Scientist: An arginine on a helix of the target brings a positive charge to a site rich in nonpolar side chains. The target is a MoaD/ThiS family protein from Planctomycetia, and the binder is a 76-residue minibinder.

Target sequence: MAGPEVPDPATAGNEPRPPRVHVELFGVPRLRAGASRLAVEAADIGEALRALSRACPALLGSVLSSEGSLRPAYTLNINGQRFATDPSTPLRDGDSLIVLAVDVGG

Starting binder: SLAKIRRLIRRIMTYSELIELLQKEAKMFERMLKENPGAEDAEEKKEIVRDDKAKIPELRRKENAVIRELKEELAQ

The two are predicted to dock like this:
């Protein structure tokens, strides 16, 4: 029989866990990554892109620069509500970060 | 308030732009499929088109909810 697991009381209620962000990939990012979505832990866009580059190295050189930044042909949208690409843009637990190509003329 | 009205308008415009980008992308992949239907990744491209198109009704529902909120704010 498996005994109950007792949480370590010294760590209970301590540091909040990092925001869990859902990355949604469309078009070429989806094709290159071989997945339409994944979850990462990230407090801002910069952390999310770095986590994305580690999870999907196939995106480096095409969607992401070799340094892990988003290439200019692509944009990000938070929750369908806001386009944002500044790496310091904060993200919250449960946010959806949508990655897609920009259209010329925008 | 005026600030709230501006925020709601911006959100509506953002949903509309996102929908337009997905529509254009789906059309691009549909063209690729027509031009090379035997490509090794043809089935994945079909799934991409399906995913793009499936996202649009979700975004339309959210856009419509914000439009309703804007109409209520303007009617005050």
């Amino acid at each position: 029989m498996a005994g109950p697991e007792v949480p370590d009381p010294a760590t209970a209620g301590n540091e909040p866990r990092p925001p869990r962000v859902h990355v949604e990939l469309f078009g070429v990012p989806r094709l290159r990554a071989g997945a339409s979505r994944l979850a990462v832990e990230a407090a801002d866009i910069g952390e999310a892109l770095r986590a994305l580059s580690r999870a999907c190295p196939a995106l480096l050189g095409s969607v992401l620069s070799s340094e892990g930044s988003l290439r200019p042909a692509y944009t990000l949208n938070i929750n369908g509500q806001r386009f944002a690409t500044d790496p310091s843009t904060p993200l919250r637990d449960g946010d959806s970060l949508i990655v897609l190509a920009v259209d010329v003329g925008g | 308030s005026l600030a709230k009205i501006r925020r709601l308008i911006r959100r509506i415009m953002t949903y509309s732009e996102l929908i337009e980008l997905l529509q254009k992308e789906a059309k691009m992949f549909e063209r690729m499929l027509k031009e090379n239907p035997g490509a090794e990744d043809a089935e994945e491209k079909k799934e991409i088109v399906r995913d793009d198109k499936a996202k649009i009704p979700e975004l339309r529902r959210k856009e419509n909810a914000v439009i309703r909120e804007l109409k209520e704010e303007l009617a005050q």

Colleague: That arginine is the target's Arg30. Every structure and binding verdict we discuss comes from computation, with no measurement behind it.

Scientist: The first design changes the binder's Glu44, which rests against the target's Leu31. What does Glu44Gln do?

Colleague: It is expected to reduce affinity sharply, and no reliable bound arrangement emerges. Losing a negative charge near Arg30 may be responsible, though the contacts don't establish that.

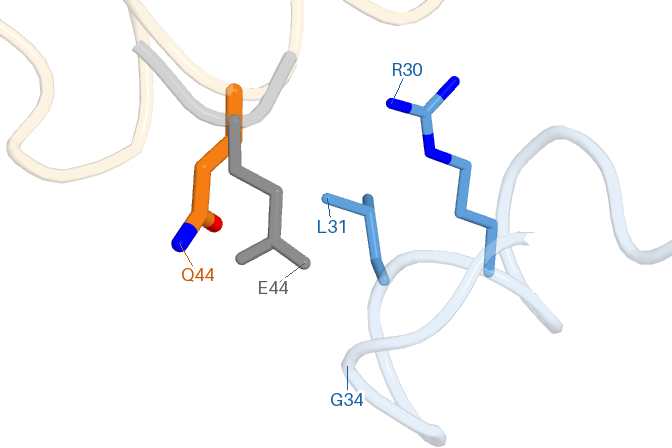
Glu44Gln near Arg30, Leu31 and Gly34, with the old side chain gray, the new one orange and target residues blue. Each close-up shows one of several predicted models, with close polar atoms joined by dashes; only those that persist from model to model count as bonds in the text.

Scientist: What about Leu21His with Lys55His? Leu21 lies against the target's Phe83, Leu100 and Val102, while Lys55 touches Phe26 and forms a salt bridge with Glu24.

Colleague: The pair is predicted to be very harmful, and the binder's placement is again uncertain. Histidine brings polarity to a greasy patch and, being mostly uncharged, replaces lysine poorly. Either could matter.

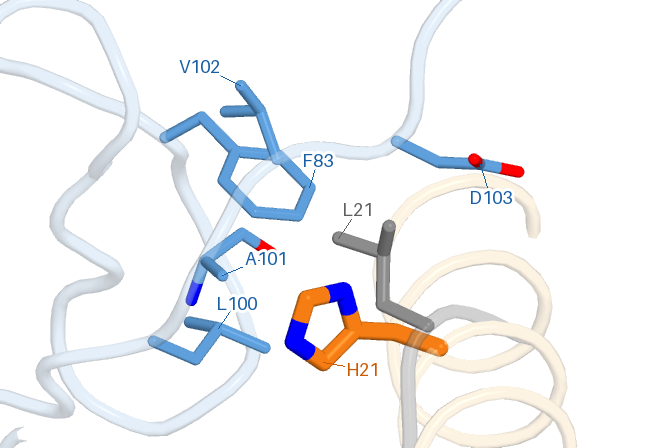
Leu21His, overlaid on the earlier design's pose, near Phe83 and Leu100 through Asp103.

Scientist: In the binder's first helix, Glu25 touches the target's Gly27 and hydrogen-bonds to its backbone. And Glu25Asn?

Colleague: That is expected to enhance affinity, and it becomes the current lead. Asn25 bonds to the target's Ala101 backbone instead. The binder's Leu18 gains contact with Asn77 and Ile98, and its Phe29 with Val28. A shorter, neutral side chain probably lets the helix settle closer.

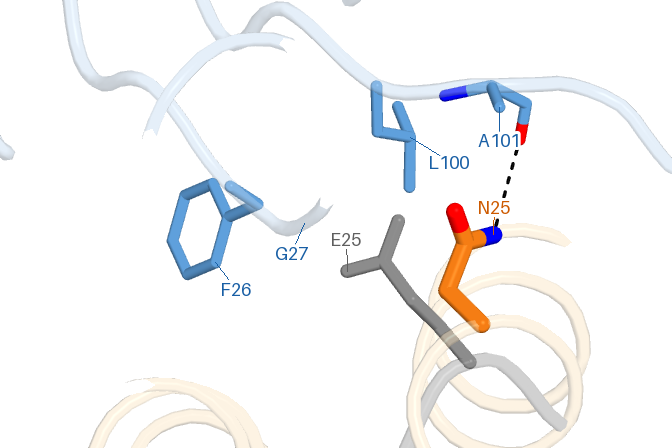
Glu25Asn with Phe26, Gly27, Leu100 and Ala101.

Scientist: Asp51, in the second helix, leans on the target's Arg30 and forms a salt bridge with it. How does Asp51Glu compare?

Colleague: It is predicted to be helpful and joins Asn25 in the current lead. The bridge persists, the binder's Glu44 now pairs with Arg30 too, and Ile48 touches Gly27. The extra reach may position the arginine better among the acids.

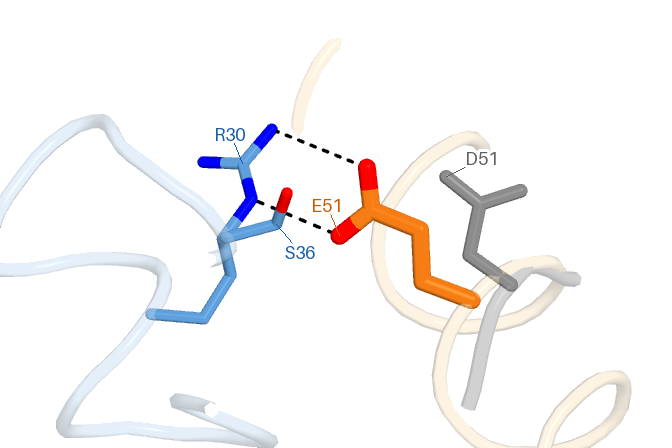
Asp51Glu with Arg30 and Ser36.

Scientist: Take Arg11Gln with Phe29Tyr. Arg11 only grazes the target's Gln81, while Phe29 sits against Gly27, Val28 and Leu31.

Colleague: Together they are expected to reduce affinity greatly. Gln11 lies against Gln81, but Tyr29 moves to the target's Val104. Despite some new contacts, the binder's Glu17 and Leu21 leave Phe83, and the Glu44 salt bridge goes. The added hydroxyl may not suit the ring's nonpolar seat, but this design can't separate the changes.

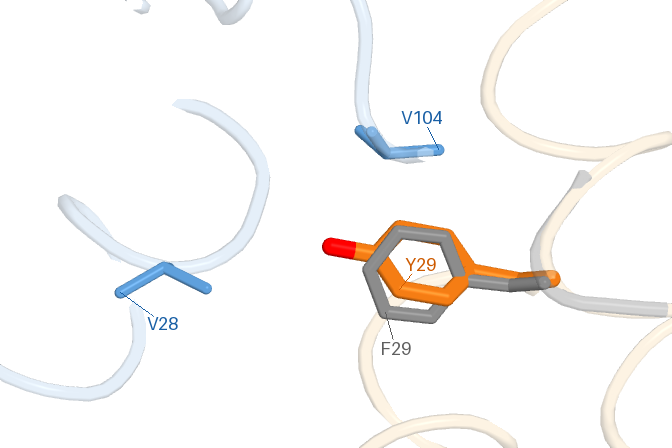
Phe29Tyr near Val28 and Val104, with the old binder overlaid on the new pose.

Scientist: And Phe29Tyr, from that same seat, with Arg7Glu? Arg7 has no lasting contact with the target.

Colleague: This is also predicted to be very harmful. Glu7 makes no lasting contact either, while Tyr29 again shifts to Val104 and the Glu44 bridge breaks. The repetition points toward tyrosine, although it never appears alone.

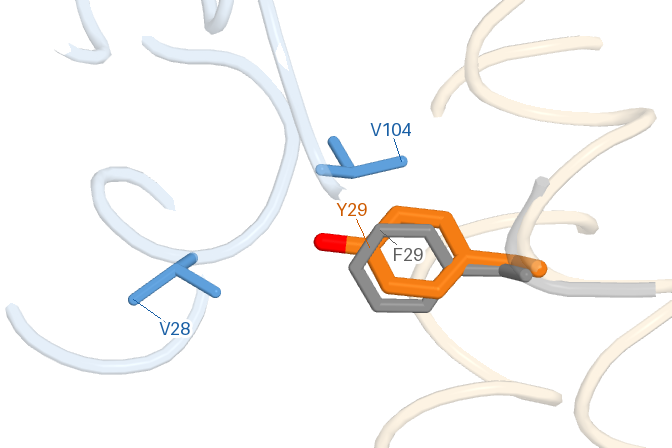
Phe29Tyr beside Val28 and Val104, with the old binder superposed on the new pose.

Scientist: How about Tyr15Lys with Asn25Gln? Tyr15 covers the target's Gly80 and Gln81, and Asn25 bonds to the Ala101 backbone.

Colleague: The combination is expected to reduce affinity substantially. Lys15 hydrogen-bonds to the Gly80 backbone but lacks the ring's packing. Gln25 gives up Ala101 and touches Gly27, as the equally long glutamate did. Both losses are plausible causes.

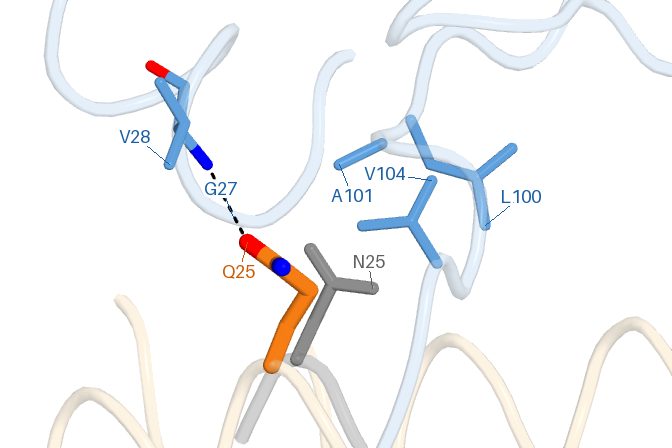
Asn25Gln with Gly27, Val28, Leu100, Ala101 and Val104.

Scientist: Now Arg11Gln with Thr14Ser. Arg11 brushes the target's Gln81, and Thr14 rests on Gln81, Arg82 and Phe83.

Colleague: This pair is predicted to be helpful, and both enter the current lead. Gln11 and Ser14 lie against Gln81, and Ser14 hydrogen-bonds to Asn77 and the backbones of Gly80 and Arg82. The binder's Tyr15 adds a backbone-to-backbone bond with Gly80. Dropping threonine's methyl may let the hydroxyl nestle in, though neither change can take sole credit.

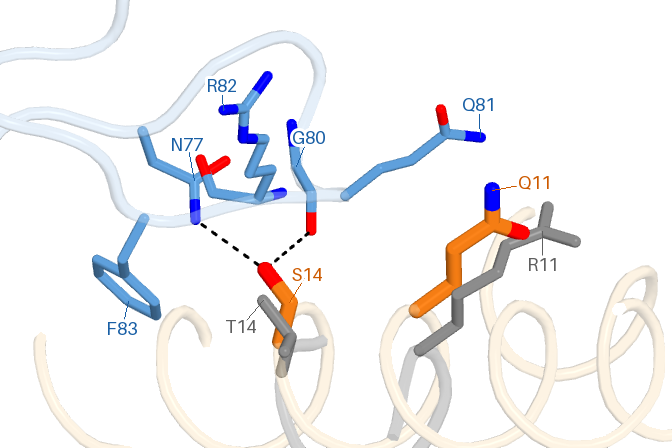
Thr14Ser and Arg11Gln with Asn77 and Gly80 through Phe83.

Scientist: What of Asp41Glu with Asp52Met? Asp41, in a binder loop, skims the target's Leu31. Asp52 touches Phe26 and bonds to the Gly27 backbone.

Colleague: They are predicted to be harmless, with no gain, so the current lead stays. Glu41 remains peripheral. Met52 lies against Phe26 and Gly27, perhaps making up for the lost hydrogen bond with nonpolar contact.

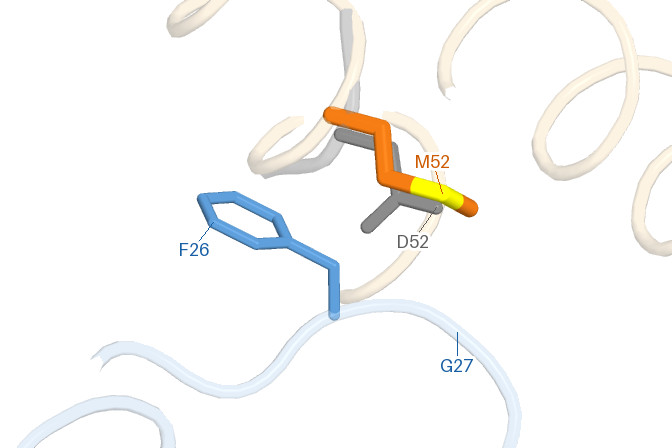
Asp52Met with Phe26 and Gly27.

Scientist: And Asp52His alone, at that same spot beside Phe26 and Gly27?

Colleague: Affinity is expected to stay about level, and the change isn't kept. His52 preserves both the Phe26 contact and the backbone bond, suggesting that a negative charge is unnecessary here.

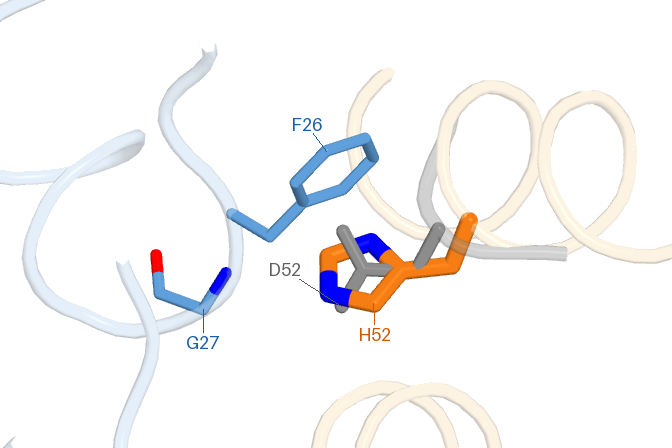
Asp52His with Phe26 and Gly27.

Scientist: Consider Glu17Tyr with Leu21His. Glu17 touches the target's Phe83, and Leu21 meets Phe83, Leu100 and Val102.

Colleague: That design is predicted to be severely harmful. Tyr17 contacts Phe83 and Leu100 and bonds to the Asp103 backbone. His21 touches Leu100 and Ala101 but leaves Phe83 and Val102. The binder's Leu18 loses Asn77 and Phe83, and Tyr15 loses its backbone bond. A polar ring probably disrupts this hydrophobic cluster, consistent with the earlier Leu21His design.

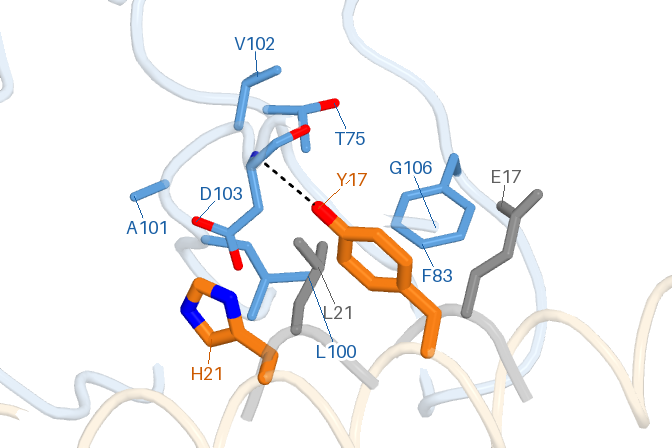
Leu21His and Glu17Tyr with Thr75, Phe83, Leu100 through Asp103, and Gly106.

Scientist: What does Asp41Glu do by itself, given the aspartate's faint contact with the target's Leu31?

Colleague: It is expected to reduce affinity and is dropped. Glu41 still only skims Leu31. The binder's Lys45 gains contact there, while the Glu44 bridge to Arg30 disappears, which may account for the decline. The contacts don't explain why it is tolerated alongside Met52.

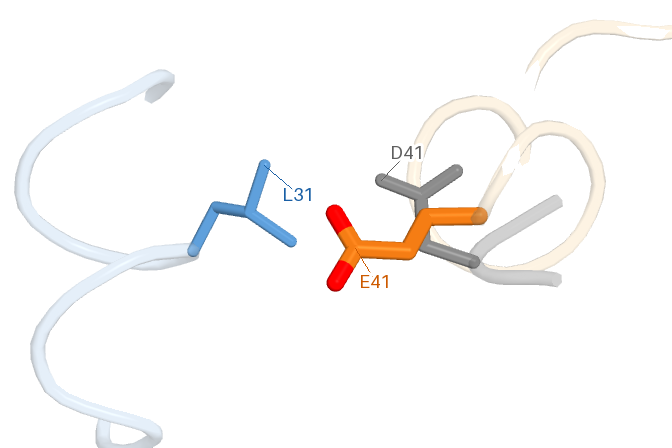
Asp41Glu with Leu31.

Scientist: The binder's Met28 hardly reaches the target's Val28. How does Met28Phe fare?

Colleague: It is predicted to be harmless, leaving the current lead in place. Phe28 touches Val104, probably too far out on the rim to add much.

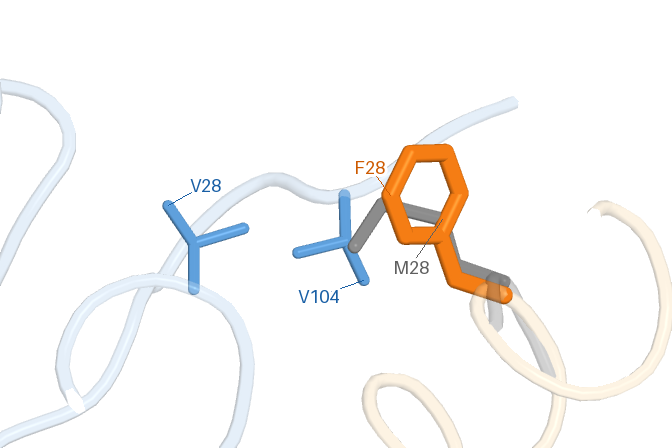
Met28Phe with Val28 and Val104.

Scientist: And Ile48Val? Ile48 sits against the target's Gly27, Arg30 and Leu31.

Colleague: Little change in affinity is expected, so isoleucine stays. Val48 keeps the same partners, and the binder's Lys45 reaches Leu31. The smaller branched side chain apparently suffices.

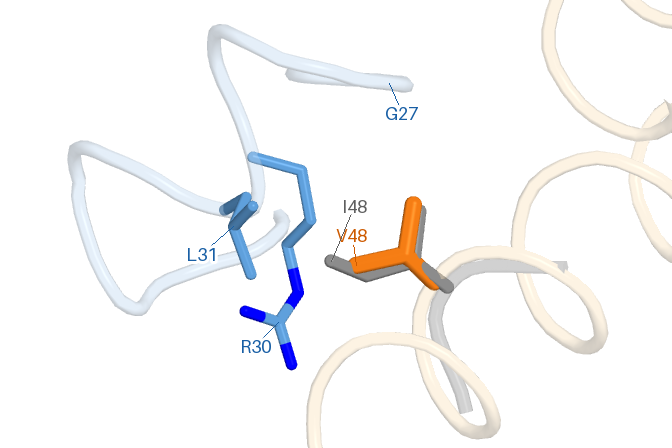
Ile48Val with Gly27, Arg30 and Leu31.

Scientist: What about Asp52His with Pro57Gly? Asp52 engages the target's Phe26 and Gly27, while Pro57 has no persistent partner.

Colleague: The pair is predicted to be harmless but is not adopted. His52 keeps the aspartate's interactions, and Gly57 stays clear of the target. Contacts gained and lost elsewhere seem to cancel.

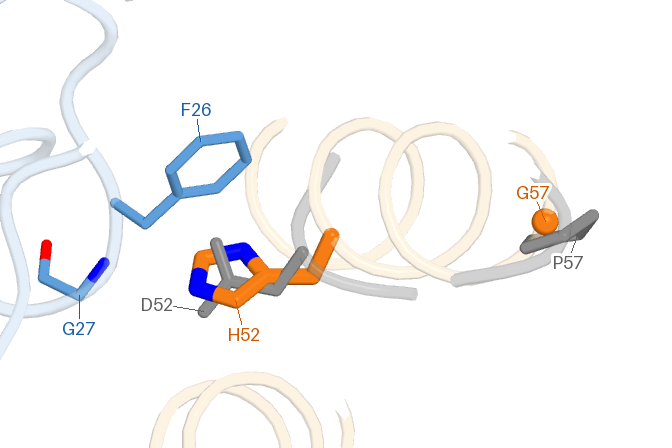
Asp52His and Pro57Gly, with the target's Phe26 and Gly27.

Scientist: And Glu17Tyr alone, where the glutamate rests on the target's Phe83?

Colleague: Affinity is expected to be essentially unchanged, so glutamate remains. Tyr17 simply touches Phe83. That points to Leu21His as the main liability in their joint design.

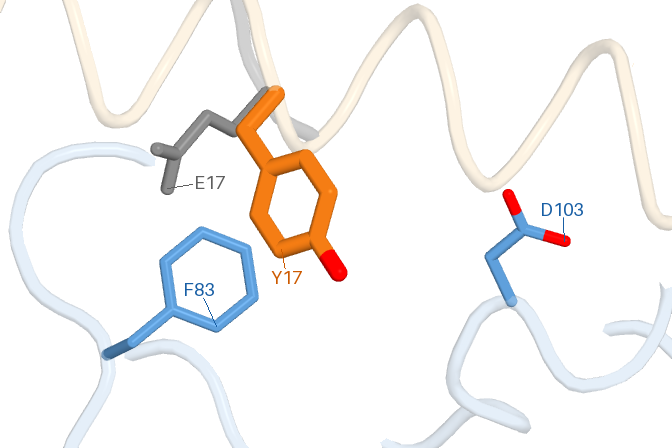
Glu17Tyr with Phe83 and Asp103.

Scientist: Which design comes out best overall?

Colleague: The one carrying Arg11Gln, Thr14Ser, Glu25Asn and Asp51Glu. It is expected to enhance affinity greatly over the starting binder, and its interface is predicted with confidence.

Final binder: SLAKIRRLIRQIMSYSELIELLQKNAKMFERMLKENPGAEDAEEKKEIVREDKAKIPELRRKENAVIRELKEELAQ

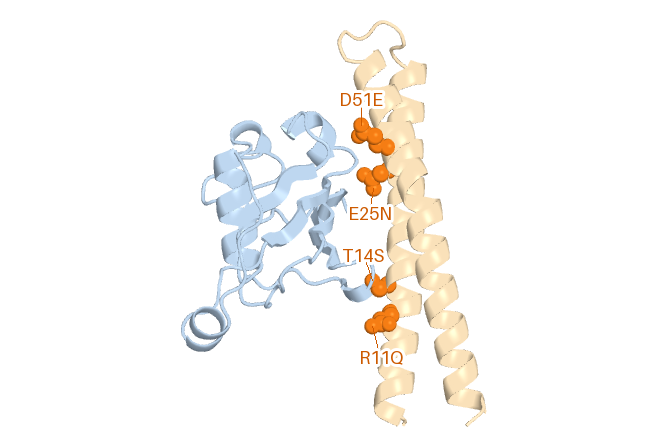
The final complex, with the target pale blue, the binder pale orange and side chains differing from the start as orange spheres.

Scientist: So what does this target want from a binder?

Colleague: The predictions favor acids around the target's Arg30, namely the binder's Glu44, Glu47 and Glu51, with glutamate preferred over aspartate at 51. The binder's Lys55 supplies the opposite charge for Glu24.

They also favor nonpolar cover. The binder's Leu18, Leu21 and Leu22 span the target's Phe26, Phe83, Ile98, Leu100 and Val102, while its Phe29 and a branched residue at 48 cover the surface around Gly27 and Leu31.

Short polar side chains suit the target's exposed backbone: Asn25 at Ala101, and Ser14 at Gly80 and Arg82, supported by Gln11 and Tyr15 against Gln81. Binder positions 17, 28 and 52 tolerate the replacements tried without predicted gain.

The predictions argue against neutralizing Glu44 or lengthening Asp41 on its own. Histidine at 21 and tyrosine at 29 also look costly, though both appear only alongside other changes, and the pairing of Lys15 with Gln25 is best avoided.